Interviewer: An exposed loop tyrosine stands out at this site on the cyclin-dependent kinases regulatory subunit, the target of a 76-residue minibinder.

The target sequence is: MSFRGRQLTDSERVRVFEFQDSIHYSPRYSDDEYEYRHVMLPKAMLKVIPSDYFNSETGTLRILTEDEWRGLGITQSLGWEHYEIHAPEPHILLFKRPVNFGQ

The starting binder is: QLPLEIYEVDGNTYRVYPNPNASEYSLRELAELDDGTILPATIIEPKESKGRIGKVLLIMDENGELTPIIIERRPR

Predicted structure:
């Protein structure tokens, strides 16, 4: 796969984007180095996300590239990195960005 | 029932319990707020050992809106 990751097909995108308005975004919080944000997908959305976006051993989403999570319909500014899996709630994605991001 | 955790943050007390009805539409924990409201919640424990953030209690309201409650790492 390219560094952009696995792109959705047109049919996959149609099914996934039906959930776009149900994606919830937490407020940001920070420490000295990073801002953080959590993004919660509707659990039903996991049923239409392609299986190769998942870790087959754990059943959780794998770490996604920027193009991959933007392709799911997650909308946020530049610089965010999907950095950690919260295994108890696999539909919650953990993002971070350097506090001084923006050039 | 005894809570799993009690957090004191910015003058508020959060009592956290297991959610016996955790499901496709709910989260693994419940958070009891000062006014007695009980909401779905999850405890996020970042794997990093550094920084002032120890845990995050993420609380979900009836509209799906998320509130992160920051539990700072105790100084040593």
């Amino acid at each position: 796969m390219s560094f952009r990751g696995r792109q959705l097909t047109d049919s996959e995108r149609v099914r996934v984007f039906e959930f776009q308005d149900s994606i919830h975004y937490s407020p940001r919080y920070s420490d000295d180095e990073y801002e953080y944000r959590h993004v919660m997908l509707p659990k039903a959305m996991l049923k239409v996300i392609p299986s190769d976006y998942f870790n087959s051993e754990t059943g959780t989403l794998r770490i996604l590239t920027e193009d991959e999570w933007r392709g799911l319909g997650i909308t946020q500014s530049l610089g965010w990195e999907h950095y950690e899996i919260h295994a108890p709630e696999p539909h919650i994605l953990l993002f971070k960005r350097p506090v001084n991001f923006g050039q | 029932q005894l809570p799993l955790e009690i957090y004191e943050v910015d003058g508020n007390t959060y009592r956290v319990y297991p959610n016996p009805n955790a499901s496709e539409y709910s989260l693994r924990e419940l958070a009891e707020l000062d006014d007695g409201t009980i909401l779905p919640a999850t405890i996020i424990e970042p794997k990093e050992s550094k920084g002032r953030i120890g845990k995050v209690l993420l609380i979900m309201d009836e509209n799906g809106e998320l509130t992160p409650i920051i539990i700072e790492r105790r100084p040593r």

What meets that tyrosine?

Designer: The binder's Ile53, Val56, Pro68 and Ile70 all gather around it, at target position 29. Every structure and outcome we discuss is a computed prediction, with no measurement behind it. Each variant is made from, and compared with, the best binder so far, the working design.

Interviewer: What comes of Leu27 to Met, Arg28 to Asp and Glu65 to Phe?

Designer: The predicted effect is negative. In the binder's loop, Asp28 loses arginine's contact with target Pro88 and brings a negative charge near target Glu89. Repulsion is plausible, though the replacements aren't separated. Met27 additionally reaches target Met40, while Phe65 finds no lasting partner.

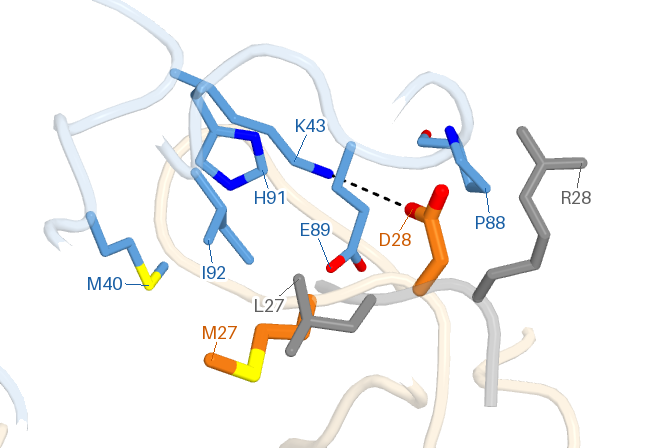
Arg28 to Asp and Leu27 to Met near target Met40, Pro88 and Glu89, with old side chains gray, new ones orange and target residues blue. Throughout, dashed lines are the polar contacts of just the one model drawn; the description keeps to bonds found in a majority of the models.

Interviewer: And Ile44 to Val, Val56 to Ile and Leu66 to Ile?

Designer: Together they are predicted to be severely damaging. Originally, Ile44 rests on target His38, His86 and Leu94, Val56 on target Tyr29, and Leu66 on target His24, Ser26 and Met40. The variant has no reliable placement, suggesting these strand positions need shape as well as hydrophobicity.

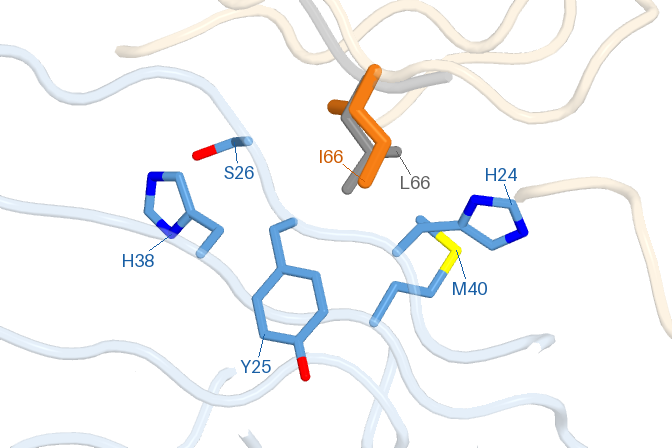
Leu66 to Ile beside target His24, Ser26 and Met40.

Interviewer: What about the binder's Ser26 to His, with Leu27 to Pro?

Designer: The predicted effect is strongly negative. The loop loses its backbone hydrogen bond to target Lys43 and most of its contact with target Glu89 at position 27. Proline may constrain the loop awkwardly, but histidine could contribute.

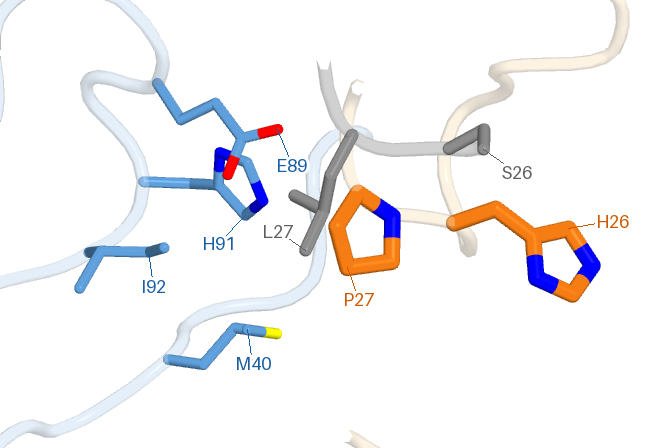
Leu27 to Pro and Ser26 to His near target Met40 and Glu89.

Interviewer: Suppose the binder takes Ser26 to Gln, Leu27 to Glu and Leu66 to Gln.

Designer: That is predicted to be very damaging, and no dependable pose emerges. An acid replaces the leucine beside target Glu89, and a polar amide replaces the leucine against target Met40. Either could be unfavorable.

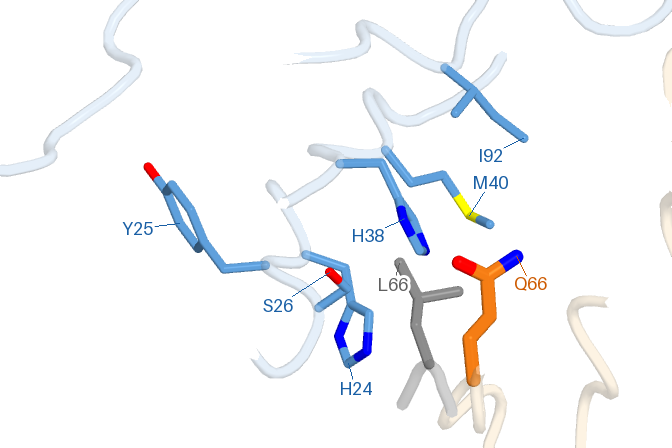
Leu66 to Gln near target His24, Ser26 and Met40.

Interviewer: How does Ile44 to Met fare alone?

Designer: Its predicted effect is negative. Methionine touches the same target residues, His38, His86 and Leu94, so the contacts don't explain it. Perhaps the stiffer, branched isoleucine suits this strand better.

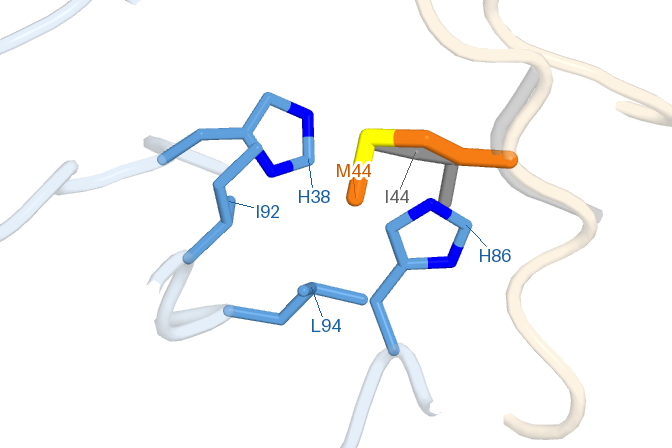
Ile44 to Met among target His38, His86 and Leu94.

Interviewer: And Pro40 to Ser with Glu48 to Lys?

Designer: The pair is predicted to be advantageous and enters the working design. Loop position 48 trades a salt bridge with target Lys96 for a backbone hydrogen bond with target Glu84, whose acidic side chain may also welcome lysine. Position 40 has no stable target contact either way, though removing proline might help its strand.

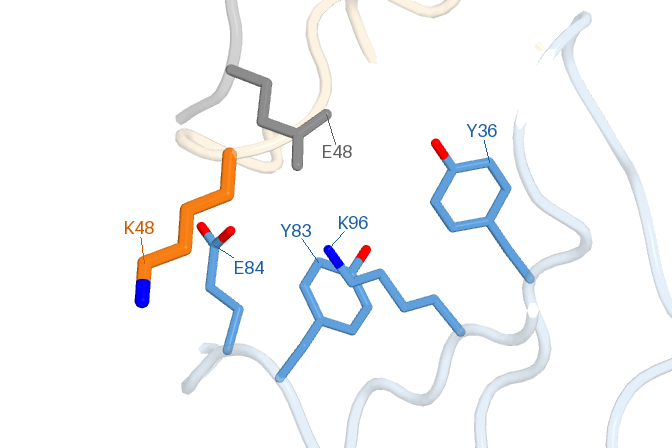
Glu48 to Lys near target Glu84 and Lys96.

Interviewer: What happens with Glu45 to Asp, Glu65 to Asp and Ile70 to Phe?

Designer: The predicted effect is sharply negative, leaving the binder's placement uncertain. Both glutamates only graze the target, whereas Ile70 lies against target Tyr29. Crowding by the larger ring is a possible cause.

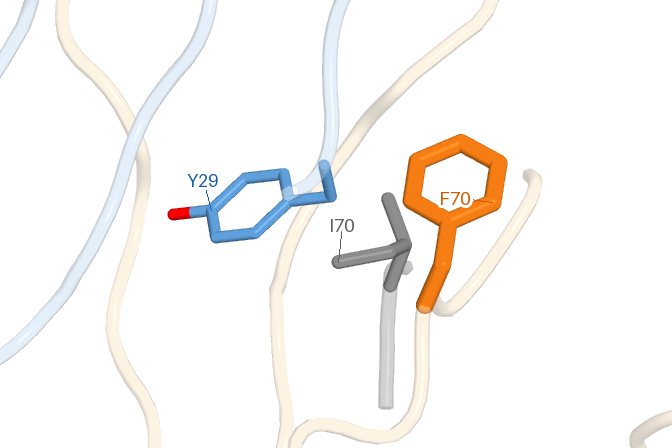
Ile70 to Phe beside target Tyr29.

Interviewer: And Leu66 to Gln paired with Ile70 to Phe?

Designer: This is predicted to be highly damaging, again without a trustworthy pose. Both alter one binder strand, which normally covers target Met40 and Tyr29. Each appears in an earlier unfavorable combination, but neither is tested alone.

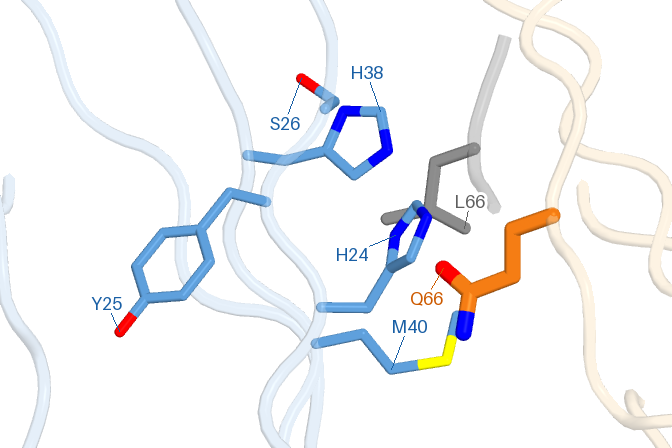
Leu66 to Gln facing target His24, Ser26 and Met40.

Interviewer: What does Arg52 to Ser do?

Designer: The predicted effect is positive, and serine is kept. In the working design, Arg52 has no persistent partner, whereas Ser52 makes a backbone hydrogen bond with target Asp31. Nearby, binder Pro46, Lys48 and Ser49 gain contacts with target Tyr83, Glu84 and Tyr36, respectively. The smaller residue seems to let the whole loop settle.

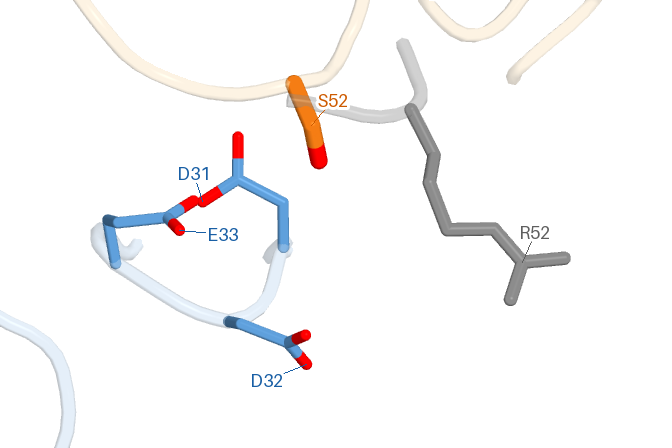
Arg52 to Ser beside target Asp31, Asp32 and Glu33.

Interviewer: How about Ser23 to Asp, Glu29 to Leu and Ile70 to Val?

Designer: They are predicted to be advantageous, and all carry forward. Asp23 keeps the backbone hydrogen bond to target Lys43, Val70 stays on target Tyr29, and binder Thr42 gains a hydrogen bond to target Glu89. Binder position 29 has no steady contact before or after. Adding an acid near the lysine may help, but no replacement can be credited individually.

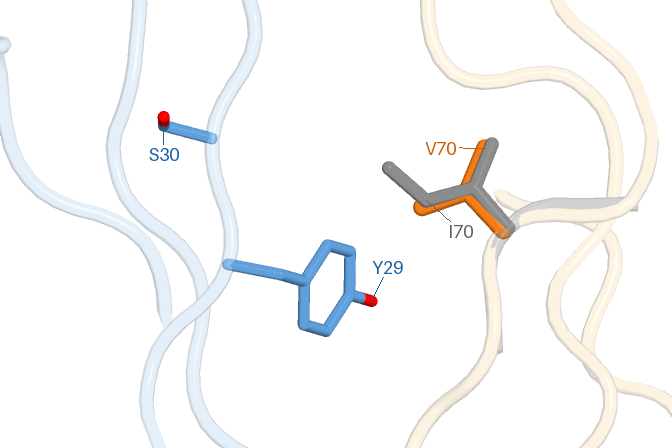
Ile70 to Val near target Tyr29 and Ser30.

Interviewer: What about Ile43 to Gly?

Designer: Its predicted effect is strongly negative. Either residue merely brushes target His86, so contacts offer no explanation. Glycine's flexibility may loosen the binder strand carrying Thr42 and Ile44.

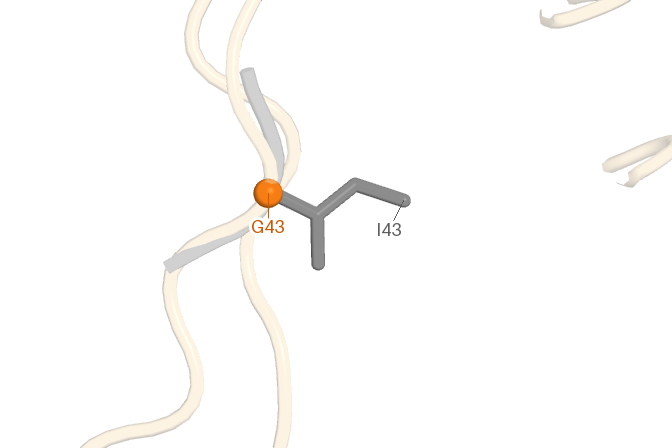
Ile43 to Gly, with no target residue near enough to draw.

Interviewer: And Leu27 to Val, Ile43 to Thr and Met60 to Val?

Designer: These are predicted to be tolerated, with no clear gain, so the working design stands. Val27 still meets target Glu89, Val60 still meets target Met40, and Thr43 remains peripheral, its branching perhaps preserving the strand. Binder Leu66 picks up target Tyr25, while Asp23 and Thr42 lose hydrogen bonds to target Lys43 and His86.

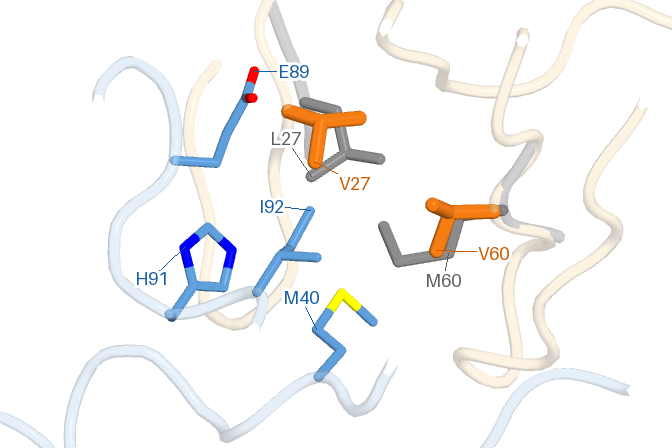
Leu27 to Val and Met60 to Val near target Met40 and Glu89.

Interviewer: What follows from Thr42 to Lys, Ile44 to Ser and Val56 to Arg?

Designer: A heavily negative predicted effect, with no convincing docked arrangement. The variant removes the threonine bonded to target His86 and Glu89, shrinks the side chain covering target Leu94, and puts a long, charged residue by target Tyr29. Any of these could matter.

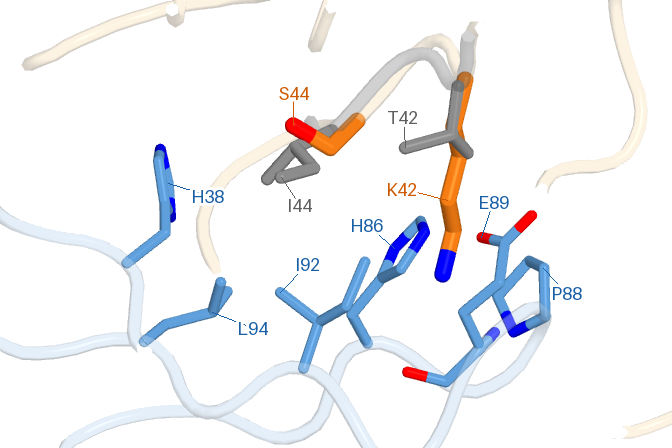
Thr42 to Lys and Ile44 to Ser, laid onto the earlier design's pose, near target His38, His86 and Glu89.

Interviewer: And Ile44 to Glu, Lys50 to Met and Leu58 to Met?

Designer: That combination is predicted to be severely damaging. Glu44 and Met58 keep target His38, but the former loses target His86 and Leu94 and the latter target Ile92. Backbone hydrogen bonds to target Glu84 also disappear. New contacts, including Met50 on target Tyr34, apparently cannot compensate, perhaps because a charge now occupies a partly nonpolar patch.

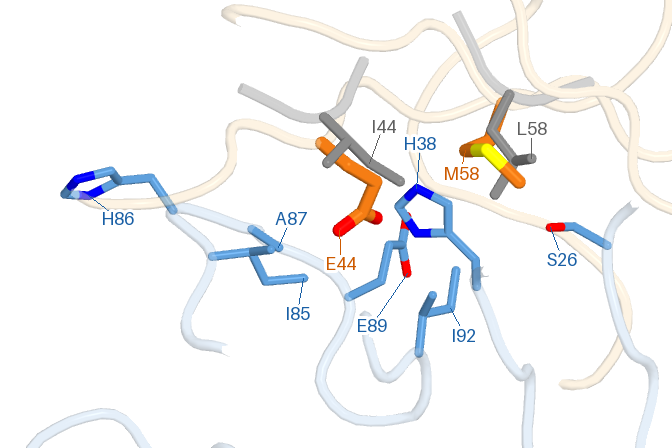
Ile44 to Glu and Leu58 to Met near target His38, His86 and Ile92.

Interviewer: What of the binder's Ser26 to Asp with Ser49 to Gly?

Designer: The predicted effect is negative. Asp26 preserves the backbone hydrogen bond to target Lys43. Gly49, however, gives up serine's contacts with target Tyr36, Tyr83 and Lys96, and neighboring Lys48 lets go of target Glu84. That suggests a loosened loop, without isolating glycine as the cause.

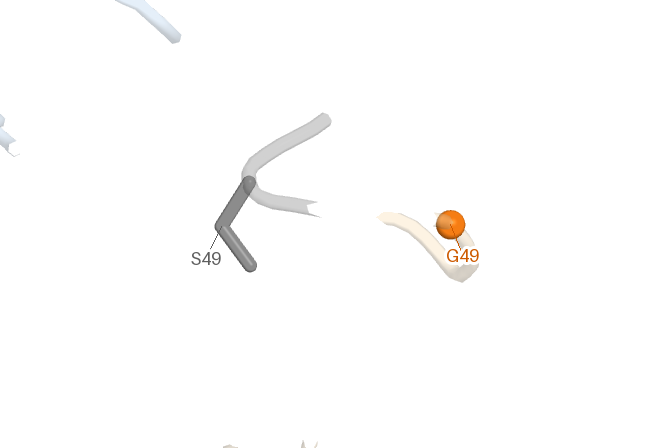
Ser49 to Gly, with the old binder laid onto the new pose and no target residue near enough to draw.

Interviewer: How do Ile44 to Met, Pro46 to Tyr and Lys47 to Tyr fare?

Designer: They are predicted to be very damaging. The binder shifts: Met44 leaves target His86 and Leu94 for Ala87 and Ile92, Tyr46 reaches target Tyr29, Tyr36 and Leu94, and Tyr47 bonds to target Tyr83 instead of Glu84. The bulky rings may make their contacts at the expense of the original fit.

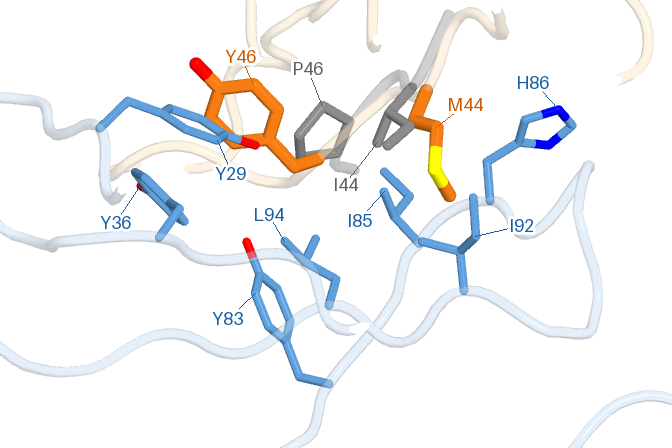
Ile44 to Met and Pro46 to Tyr among target Tyr29, Tyr36, Ile92 and Leu94.

Interviewer: And Ile53 to Val?

Designer: The predicted effect is neutral, so isoleucine stays. Valine keeps this loop's contacts with target Tyr29, Asp31 and Tyr36, including the backbone hydrogen bond to Asp31. The extra carbon appears dispensable.

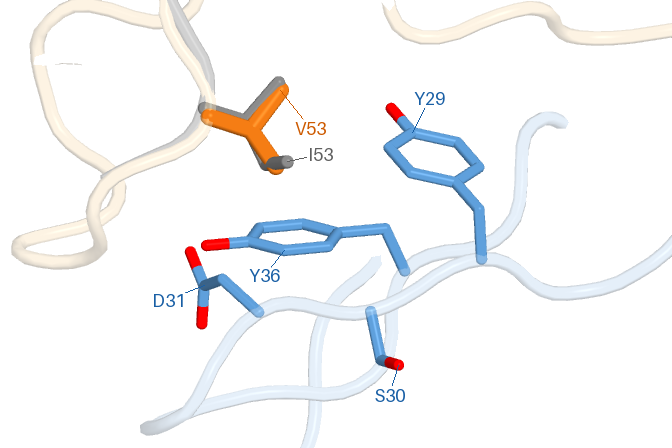
Ile53 to Val beside target Tyr29, Asp31 and Tyr36.

Interviewer: What about Ile43 to Phe with Glu45 to Leu?

Designer: The pair is predicted to be highly damaging, and no pose is reliable. The original residues only skim target His86 and Glu84, so their contacts explain little. The replacements may disturb the binder segment around Ile44.

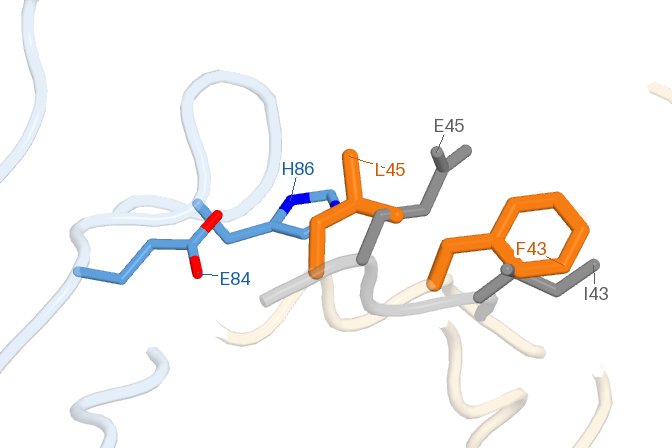
Glu45 to Leu and Ile43 to Phe near target Glu84 and His86.

Interviewer: Which design comes out best overall?

Designer: The one carrying Ser23 to Asp, Glu29 to Leu, Pro40 to Ser, Glu48 to Lys, Arg52 to Ser and Ile70 to Val. It is predicted to be far better than the start, with a confidently modelled interface.

Its sequence is: QLPLEIYEVDGNTYRVYPNPNADEYSLRLLAELDDGTILSATIIEPKKSKGSIGKVLLIMDENGELTPIVIERRPR

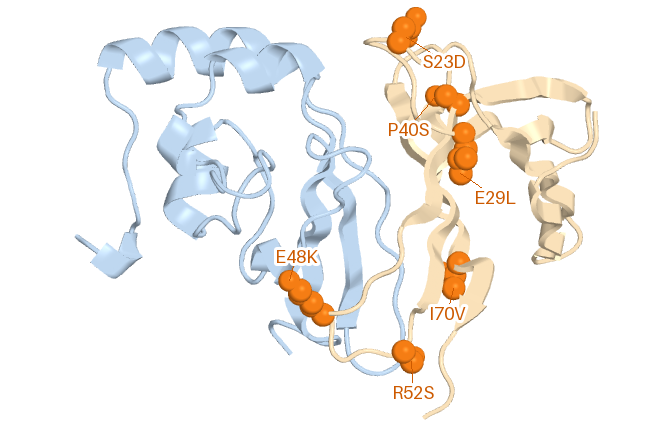
The whole final complex, with the target pale blue, the binder pale orange and side chains that differ from the start as orange spheres.

Interviewer: So what does this target want from a binder?

Designer: The predictions favor closely fitted aliphatic side chains on the binder's strands: isoleucine at 44 against target His38, His86 and Leu94, leucine at 58 against target His38 and Ile92, and leucine at 66 against target Met40. Around target Tyr29, they favor compact nonpolar residues at binder positions 53, 56, 68 and 70.

At the edges, they favor hydrogen bonds: Thr42 to target His86 and Glu89, and backbone bonds linking the binder's loops to target Asp31, Lys43, Glu84 and Lys96, with small serines at binder positions 49 and 52. Valine is tolerated at binder positions 27, 53 and 60.

They argue against glycine at binder position 43 and methionine at 44. With less certainty, since the evidence comes from combined replacements, they also discourage polar residues at 44 or 66, aromatic rings at 46 or 70, glycine at 49, and acids facing target Glu89.